The target is an HTH arsR-type domain-containing protein.

Target sequence: MDSIESAKVLKELGHPERLRVFQELSDVGLEGITVGELRDRLKLNGSTLSNYLSNLVAVNLVVQVREGKSIRCTANYDTFDAAFDYIRRNCGKCPATY

Starting nanobody, numbered sequentially along its chain: QVQLVESGGGSAQPGGSLRLSCAVSGSIDNIIYLGWFRQAPGKQRELVARIYRGSGRPNYADSVKGRFTISRDNGWNTVYLQSNSLKPEDSAVYYCNVIKYIPADGLGEKYWGQGTQVTVSS

Folding the sequences together gives this model.
Amino acid sequence: MDSIESAKVLKELGHPERLRVFQELSDVGLEGITVGELRDRLKLNGSTLSNYLSNLVAVNLVVQVREGKSIRCTANYDTFDAAFDYIRRNCGKCPATY
Amino acid sequence: QVQLVESGGGSAQPGGSLRLSCAVSGSIDNIIYLGWFRQAPGKQRELVARIYRGSGRPNYADSVKGRFTISRDNGWNTVYLQSNSLKPEDSAVYYCNVIKYIPADGLGEKYWGQGTQVTVSS
Repeated sequence: MDSIESAKVLKELGHPERLRVFQELSDVGLEGITVGELRDRLKLNGSTLSNYLSNLVAVNLVVQVREGKSIRCTANYDTFDAAFDYIRRNCGKCPATY
Repeated sequence: QVQLVESGGGSAQPGGSLRLSCAVSGSIDNIIYLGWFRQAPGKQRELVARIYRGSGRPNYADSVKGRFTISRDNGWNTVYLQSNSLKPEDSAVYYCNVIKYIPADGLGEKYWGQGTQVTVSS
């Protein structure tokens, strides 16, 4: 992941409500949750949640999979970790290893 | 389309090991994730491990972390699950799974193998 991709990921997570969406997806685990269930848990209206999810999908923080009439959302930890690994590697005072 | 064929299942003693293989044939274009799910009798199918096609980074369910390792060949034609320190709780039908991006609607679609049985003695 390069600096441009990392910045886009961090930008989308820098919004409080999108961060809250990503956190909820992370908390439900690797199998994720349907859009309908996520909406109910977060108490967001459908258009608001759809916009947040679109932004997160665009930077590969969320993967959406069709399940019949439902859409299942999962958090993409690979994208999350790669963006924060970029920051750590470019930190002048960070330890050389973890 | 993509076709998935699992192999390597069988019986094991507690503490034993098995290596599962999934042959991936057909179009591998737009694959997002490759992974393994399992289903024990009377239970829902659960994710065991998956690997992101983009980075090659693996993710594991907590129940198998440190014991199972997912890997693949360079061409993404075979995905493996090295299953060590097996427990009776690991007994299940193991399914290879692929999630493939569908460009027309921007959503992933799931593809499944037929499954391979893993049985660990109690």

All structures and binding effects described here are computed predictions rather than laboratory measurements.

## Mutant 1: Y52R/I99S

With Y52R in the binder's CDR2 and I99S in its CDR3, predicted binding is far weaker than for the starting design, which remains the incumbent. Originally, Tyr52 rests against the target's Asp78 and Ile99 against its Val65. The mutant has no reliable bound pose. Losing two packing side chains is a plausible cause, but their effects cannot be separated.

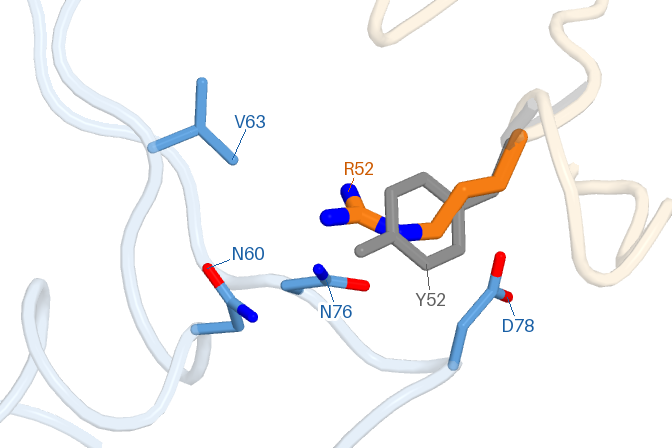
Y52R laid onto the starting pose, with the old side chain in gray, the new one in orange, and target residues Asn60, Val63, Asn76 and Asp78 in blue. Each close-up shows one of several predicted models, with close polar atoms joined by dashes; only those that persist from model to model count as bonds in the text.

## Mutant 2: G108T

The CDR3 mutation G108T scores far below the incumbent. Gly108 forms backbone-to-backbone hydrogen bonds with Gln64 and Arg66 in a target strand, and with threonine there the binder cannot be placed with confidence. Such close pairing may depend on glycine's small size or flexibility.

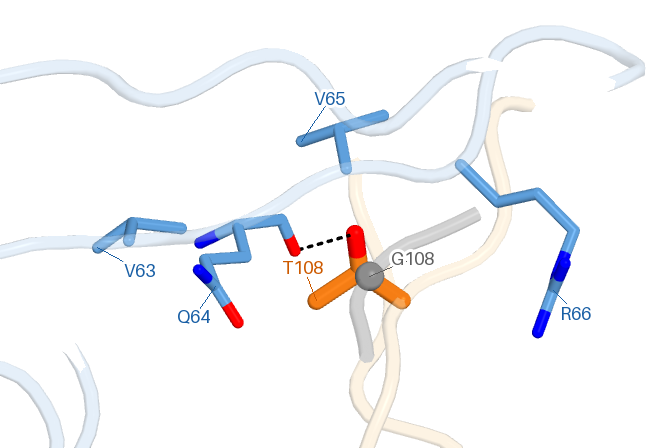
G108T beside target residues Val63, Gln64, Val65 and Arg66.

## Mutant 3: S55Q

The modelled interface improves with S55Q in CDR2, and this mutant becomes the incumbent. Ser55 hydrogen-bonds to Asp78 on a target helix. Gln55 bonds to that aspartate through its backbone and packs against both it and the target's Ala82. The binder's Arg57 also gains a backbone hydrogen bond to Asp78, so the longer side chain may help seat the loop along the helix.

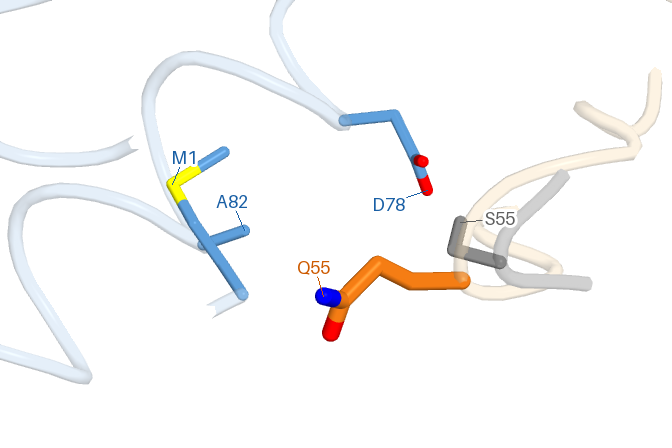
S55Q with target residues Met1, Asp78 and Ala82.

## Mutant 4: G108Y

G108Y is strongly disfavored by the calculation. Where the incumbent pairs its Gly108 backbone with the target's Gln64 and Arg66, the mutant yields no dependable pose. Threonine and tyrosine differ greatly in shape yet fare alike, suggesting that this part of CDR3 has little room for a side chain.

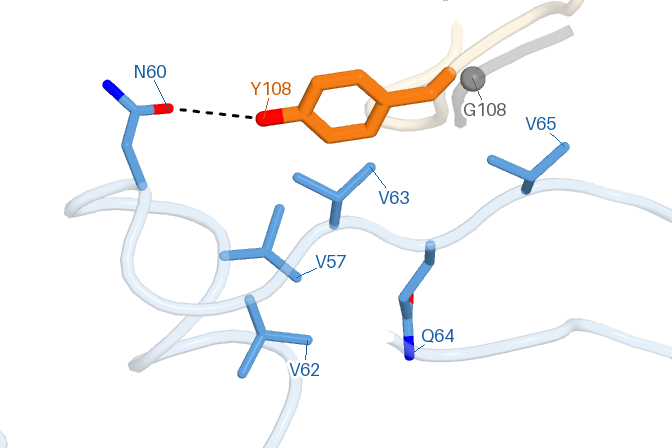
G108Y among target residues including Val62, Val63, Gln64 and Val65.

## Mutant 5: Y52D

Predicted binding is weaker with Y52D in CDR2. The incumbent's Tyr52 lies against the target's Asn76 and Asp78. Asp52 still touches Asp78, but brings two negative charges together. The binder's Gln55 and Arg57 lose their backbone hydrogen bonds to Asp78, although its Tyr33 gains contact with target Val63. Repulsion and the missing ring probably both unsettle the loop.

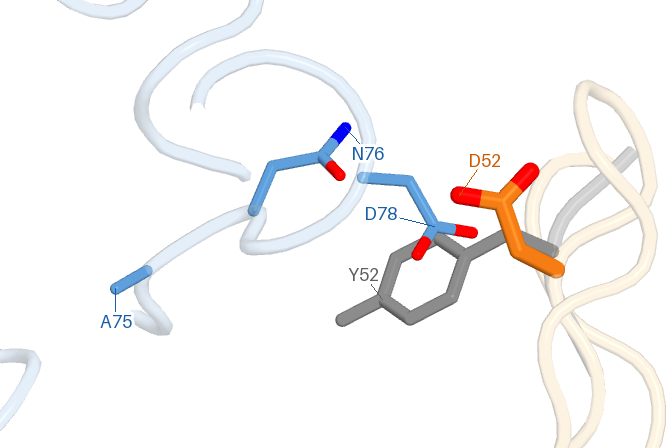
Y52D next to target residues Ala75, Asn76 and Asp78.

## Mutant 6: Y33R/G56W

Combining Y33R in CDR1 with G56W in CDR2 makes the modelled interface deteriorate sharply. In the incumbent, Tyr33 only grazes the target's Val63, Val65 and Thr74, and Gly56 hardly reaches its Asp78. No convincing pose emerges for the mutant. A charge beside two valines could be costly, as could a bulky ring in place of glycine, but this pair cannot tell us which matters.

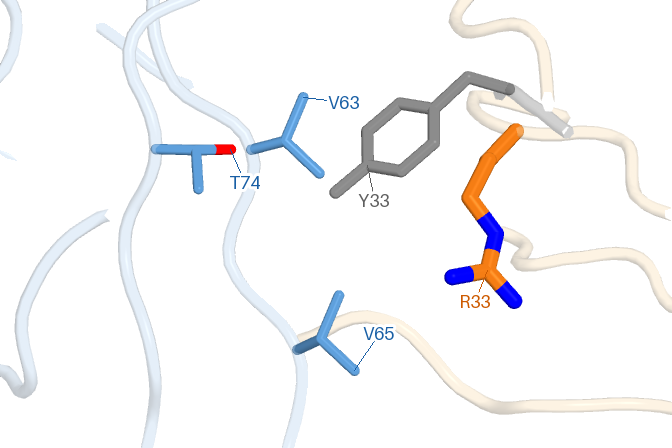
Y33R with target residues Val63, Val65 and Thr74.

## Mutant 7: Q55N/L107W

Q55N/L107W, which alters CDR2 and CDR3, scores far below the incumbent. Gln55 normally contacts the target's Asp78 and Ala82, while Leu107 nestles against its Gln64 and Ile71. The mutant's placement is too uncertain to read new contacts. Asparagine may be too short or tryptophan too large, and either could account for the result.

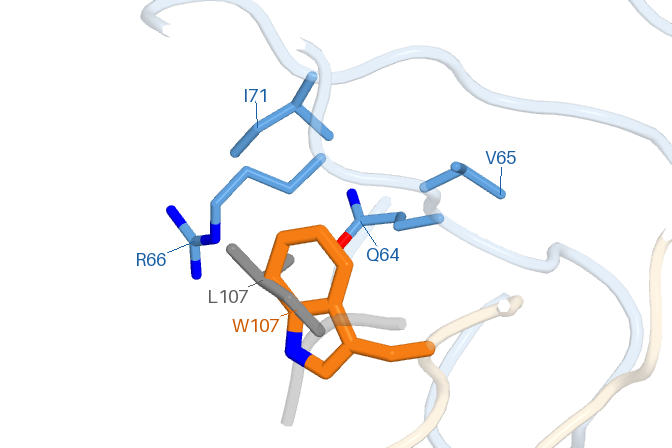
L107W beside target residues Gln64, Val65, Arg66 and Ile71.

## Mutant 8: G56Y

G56Y alone makes predicted binding much weaker. The binder's Gly56 only brushes target Asp78, yet replacing it leaves no trustworthy pose. Glycine probably lets CDR2 bend or approach the helix in a way an aromatic residue cannot, which would also fit the earlier mutant containing G56W.

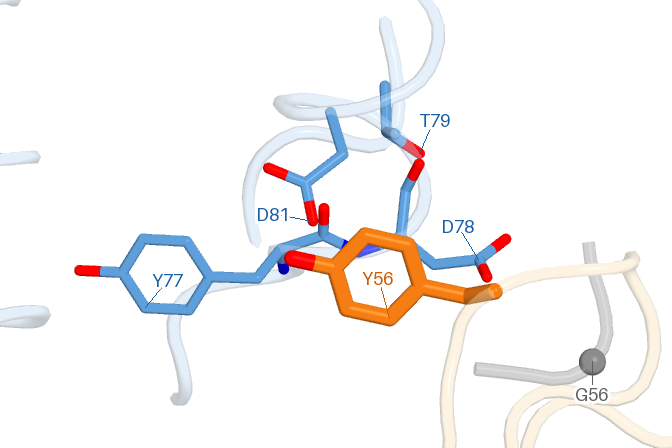
G56Y laid onto the incumbent's pose, with target residues Tyr77, Asp78, Thr79 and Asp81.

## Mutant 9: R50Y

The calculation disfavors R50Y in CDR2. Arg50 both touches Leu30 in a target loop and hydrogen-bonds to its backbone, whereas Tyr50 keeps only the packing. The binder shifts, gaining contacts that include a backbone hydrogen bond from its Gly54 to target Asp78, but losing others, including the one from its Arg57. Arg50's hydrogen bond may therefore help set the binder's orientation.

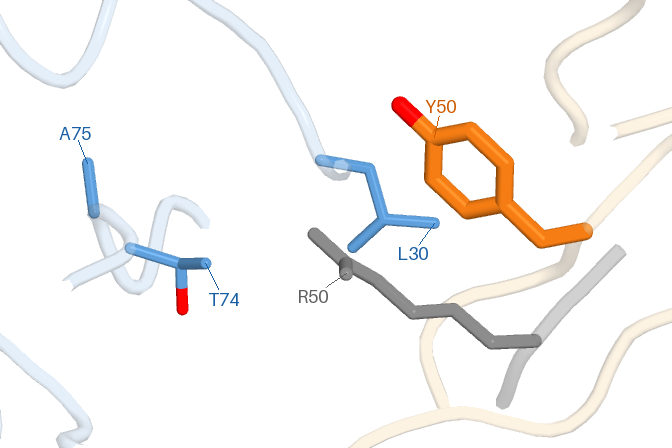
R50Y with target residues Leu30, Thr74 and Ala75.

## Mutant 10: N59D

N59D, in CDR2, scores above the incumbent and is carried forward alongside S55Q. Asparagine and aspartate are similar in size, and both lean on the target's Leu30. The one new contact is over in CDR3, where the binder's Glu109 now meets target Arg66. The local contacts do not explain the gain.

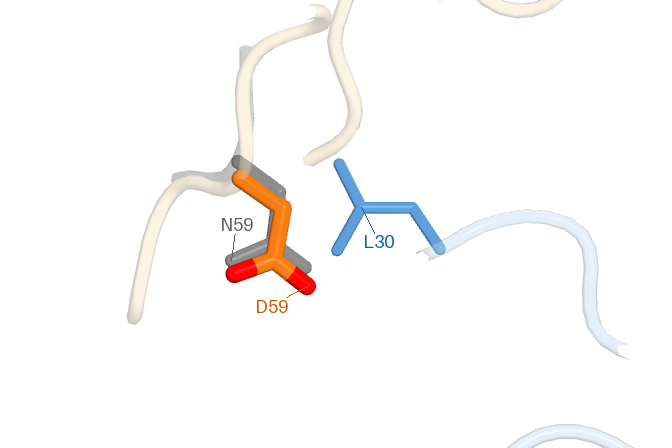
N59D beside target residue Leu30.

## Mutant 11: G54R/D105I

Predicted binding is stronger with G54R/D105I, and both mutations join the incumbent. In CDR2, Gly54 scarcely contacts target Asp78, while Arg54 reaches Glu5 on a target helix to form a salt bridge. In CDR3, Ile105 gives up Asp105's salt bridge to target Arg66 and merely skims that residue, and the binder's Glu109 stops packing against it. The new ion pair may outweigh these losses, though neither mutation is tested alone.

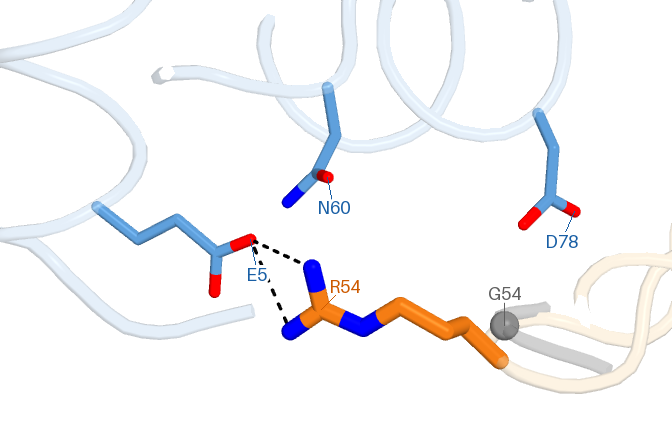
G54R with target residues Glu5, Asn60 and Asp78.

## Mutant 12: I28T

I28T in CDR1 leaves predicted binding essentially unchanged and is not kept. Neither isoleucine nor threonine makes lasting contact with the target here, which probably explains why a smaller, more polar side chain makes so little difference.

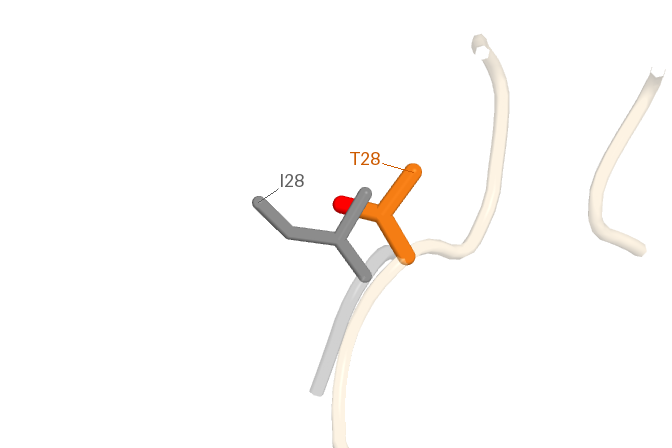
I28T, with no target residue close enough to draw.

## Mutant 13: P58A/I102N

P58A/I102N is favored by the calculation and becomes the incumbent. Neither position 58 in CDR2 nor position 102 in CDR3 consistently touches the target, before or after mutation, so contacts offer no explanation. An indirect effect on loop shape is possible, but it cannot be assigned to either change.

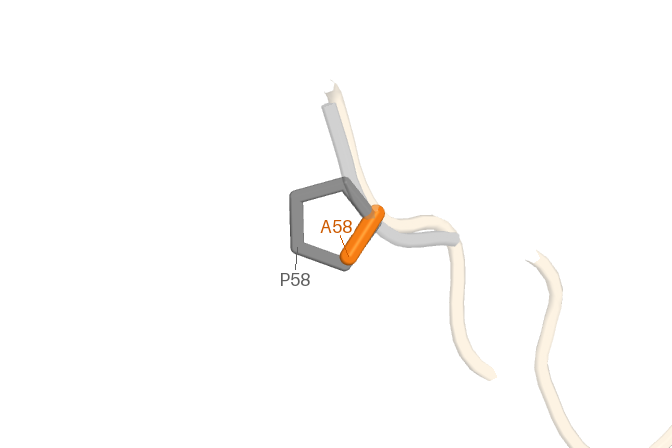
P58A, with no target residue within drawing range.

## Mutant 14: R53K

The CDR2 mutation R53K scores about level with the incumbent, so Arg53 stays. Although its neighbors engage the target, Arg53 has no persistent partner there, and neither does Lys53. The swap also preserves the positive charge, so it says little about whether that charge matters.

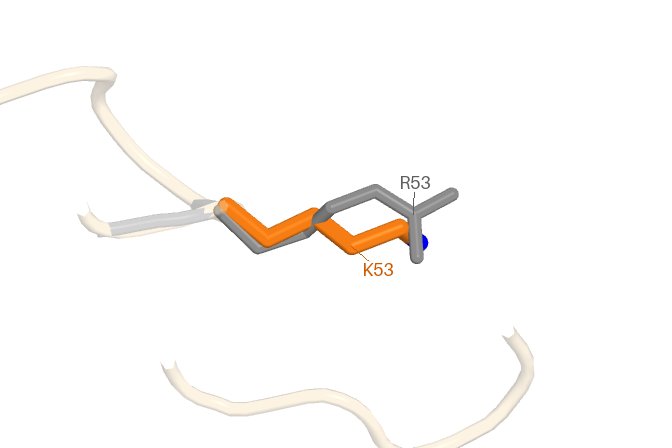
R53K, with no target residue near enough to show.

## Mutant 15: L107F/K110L

The modelled interface deteriorates greatly with the CDR3 pair L107F/K110L. Phe107 keeps leucine's contacts with target Gln64, Arg66 and Ile71 and adds Val65. Leu110 retains lysine's contact with Val65 but loses the salt bridge to target Glu67.

CDR2 changes too: its Gly56 and Arg57 lose backbone hydrogen bonds to target Asp78, while its Arg54 gains one and its Gln55 bonds to target Asp85. The lost charge or the larger ring could be responsible, and the added contacts evidently do not compensate.

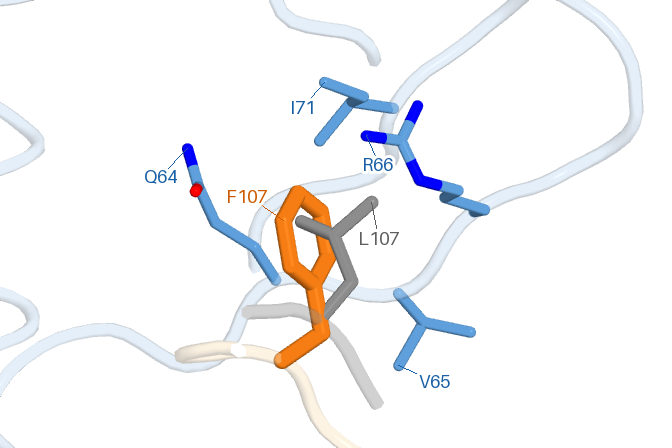
L107F against target residues Gln64, Val65, Arg66 and Ile71.

## Mutant 16: D59N/L107M

D59N/L107M gives far weaker predicted binding. Locally, little changes: Asn59 still touches target Leu30, and Met107 meets the same target residues as leucine, Gln64, Arg66 and Ile71. However, the binder's Gly56 and Arg57 again lose their backbone hydrogen bonds to target Asp78. Undoing the favorable N59D probably contributes, but methionine's share is unknown.

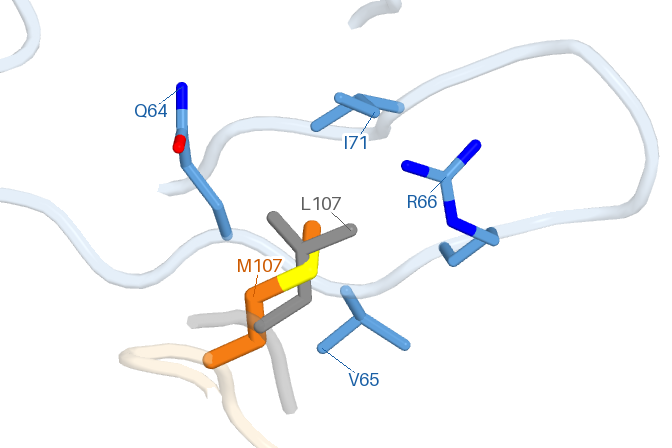
L107M with target residues Gln64, Val65, Arg66 and Ile71.

## Mutant 17: R57K/L107I

The calculation heavily disfavors R57K/L107I. In CDR2, Arg57 packs against the target's Tyr77 and Asp78, bonds to Asp78 through its backbone and forms a salt bridge with Asp81. In CDR3, Leu107 sits against target Gln64, Arg66 and Ile71. Although both swaps are conservative, the mutant has no reliable pose. Shape seems to matter at one or both sites, beyond charge or hydrophobicity.

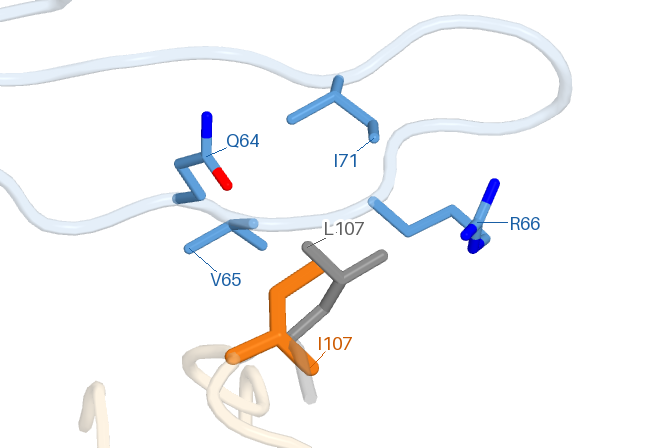
L107I near target residues Gln64, Val65, Arg66 and Ile71.

## Mutant 18: Y52S/R57I

Y52S/R57I, both in CDR2, scores far below the incumbent. Ser52 trades tyrosine's packing against target Asn76 and Asp78 for a hydrogen bond to Asp78. Ile57 keeps only the contact with target Tyr77, losing arginine's links to Asp78 and Asp81. The binder moves, and although its Tyr33 and Arg53 find new hydrogen bonds, its Arg54 separates from target Glu5. One or both original side chains likely hold the loop in place.

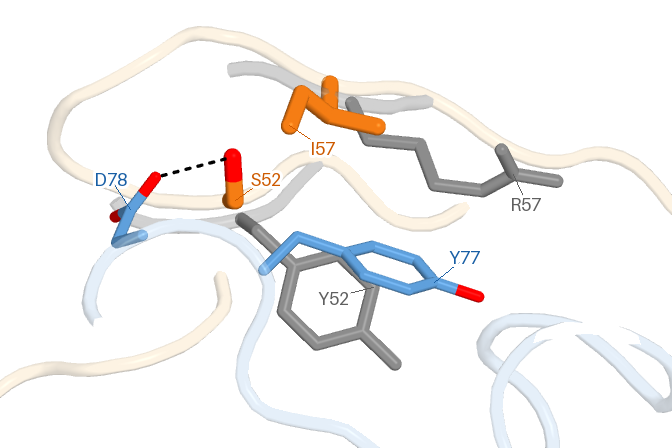
Y52S and R57I beside target residues Tyr77 and Asp78, with the old binder laid onto the new pose.

## Mutant 19: A104D

With A104D in CDR3, the modelled interface is about as good as before, and the incumbent stands. Neither alanine nor aspartate holds a steady contact with the target, so the added charge apparently finds neither a partner nor a conflict.

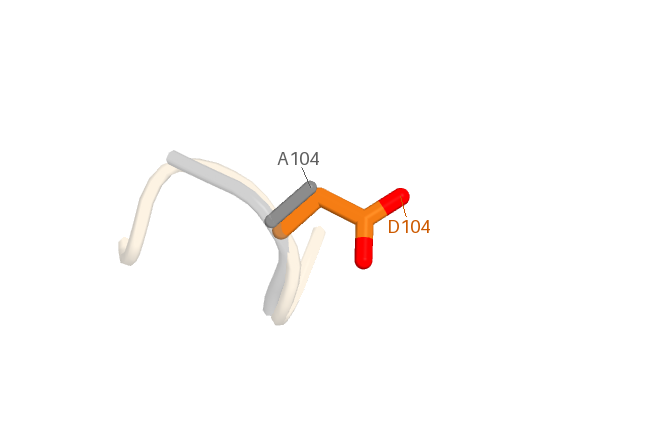
A104D, with no target residue close enough to appear.

## What this target wants from a binder

The best design overall carries G54R/S55Q/P58A/N59D/I102N/D105I. Its predicted binding is far stronger than the starting design's, and its interface is modelled with confidence.

Final sequence: QVQLVESGGGSAQPGGSLRLSCAVSGSIDNIIYLGWFRQAPGKQRELVARIYRRQGRADYADSVKGRFTISRDNGWNTVYLQSNSLKPEDSAVYYCNVIKYNPAIGLGEKYWGQGTQVTVSS

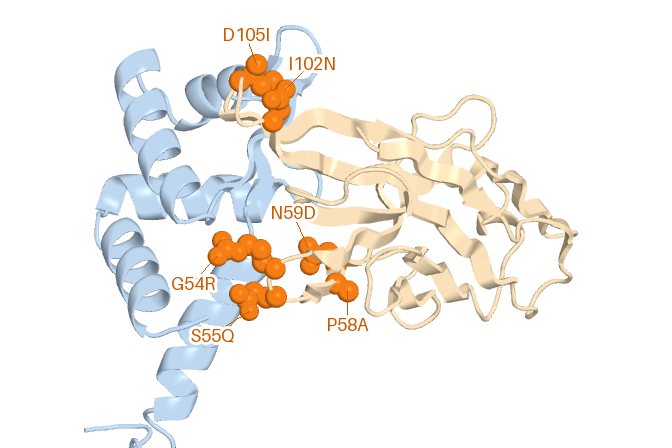
The final complex, with the target in pale blue, the binder in pale orange and the side chains that differ from the start as orange spheres.

The predictions favor a CDR2 that complements the target's acidic helical surface. Target Asp78 is the hub, receiving backbone hydrogen bonds from the binder's Gln55, Gly56 and Arg57. The preferred loop has an aromatic tyrosine at 52, a glutamine at 55 that reaches target Ala82, glycine at 56, and arginine at 57 to pair with target Asp81. Arginine at 54 adds a salt bridge to target Glu5, though its benefit is seen only within a double mutant.

Along the target's strands, the predictions favor keeping CDR3's Gly108 for backbone pairing, with hydrophobic Ile99 and Leu107 for packing and positive Lys110 facing target Glu67. The evidence for those last three is less direct, since each changes only alongside another mutation. In the final model, the binder's Glu109 also pairs with target Arg66, and its Ile32 covers target Val63. At the target's Leu30 loop, framework Leu47 supplies packing, while the calculation prefers hydrogen-bonding arginine over tyrosine at binder position 50, and aspartate over asparagine at 59.

The predictions argue against adding bulk at the binder's Gly56 or Gly108 and against a negative charge at position 52. They also counsel caution with seemingly mild swaps at Arg57 and Leu107, as every mutant altering either scores far below its incumbent. Binder positions 28, 53 and 104, which make no steady contact, tolerate the substitutions tried but show no predicted gain.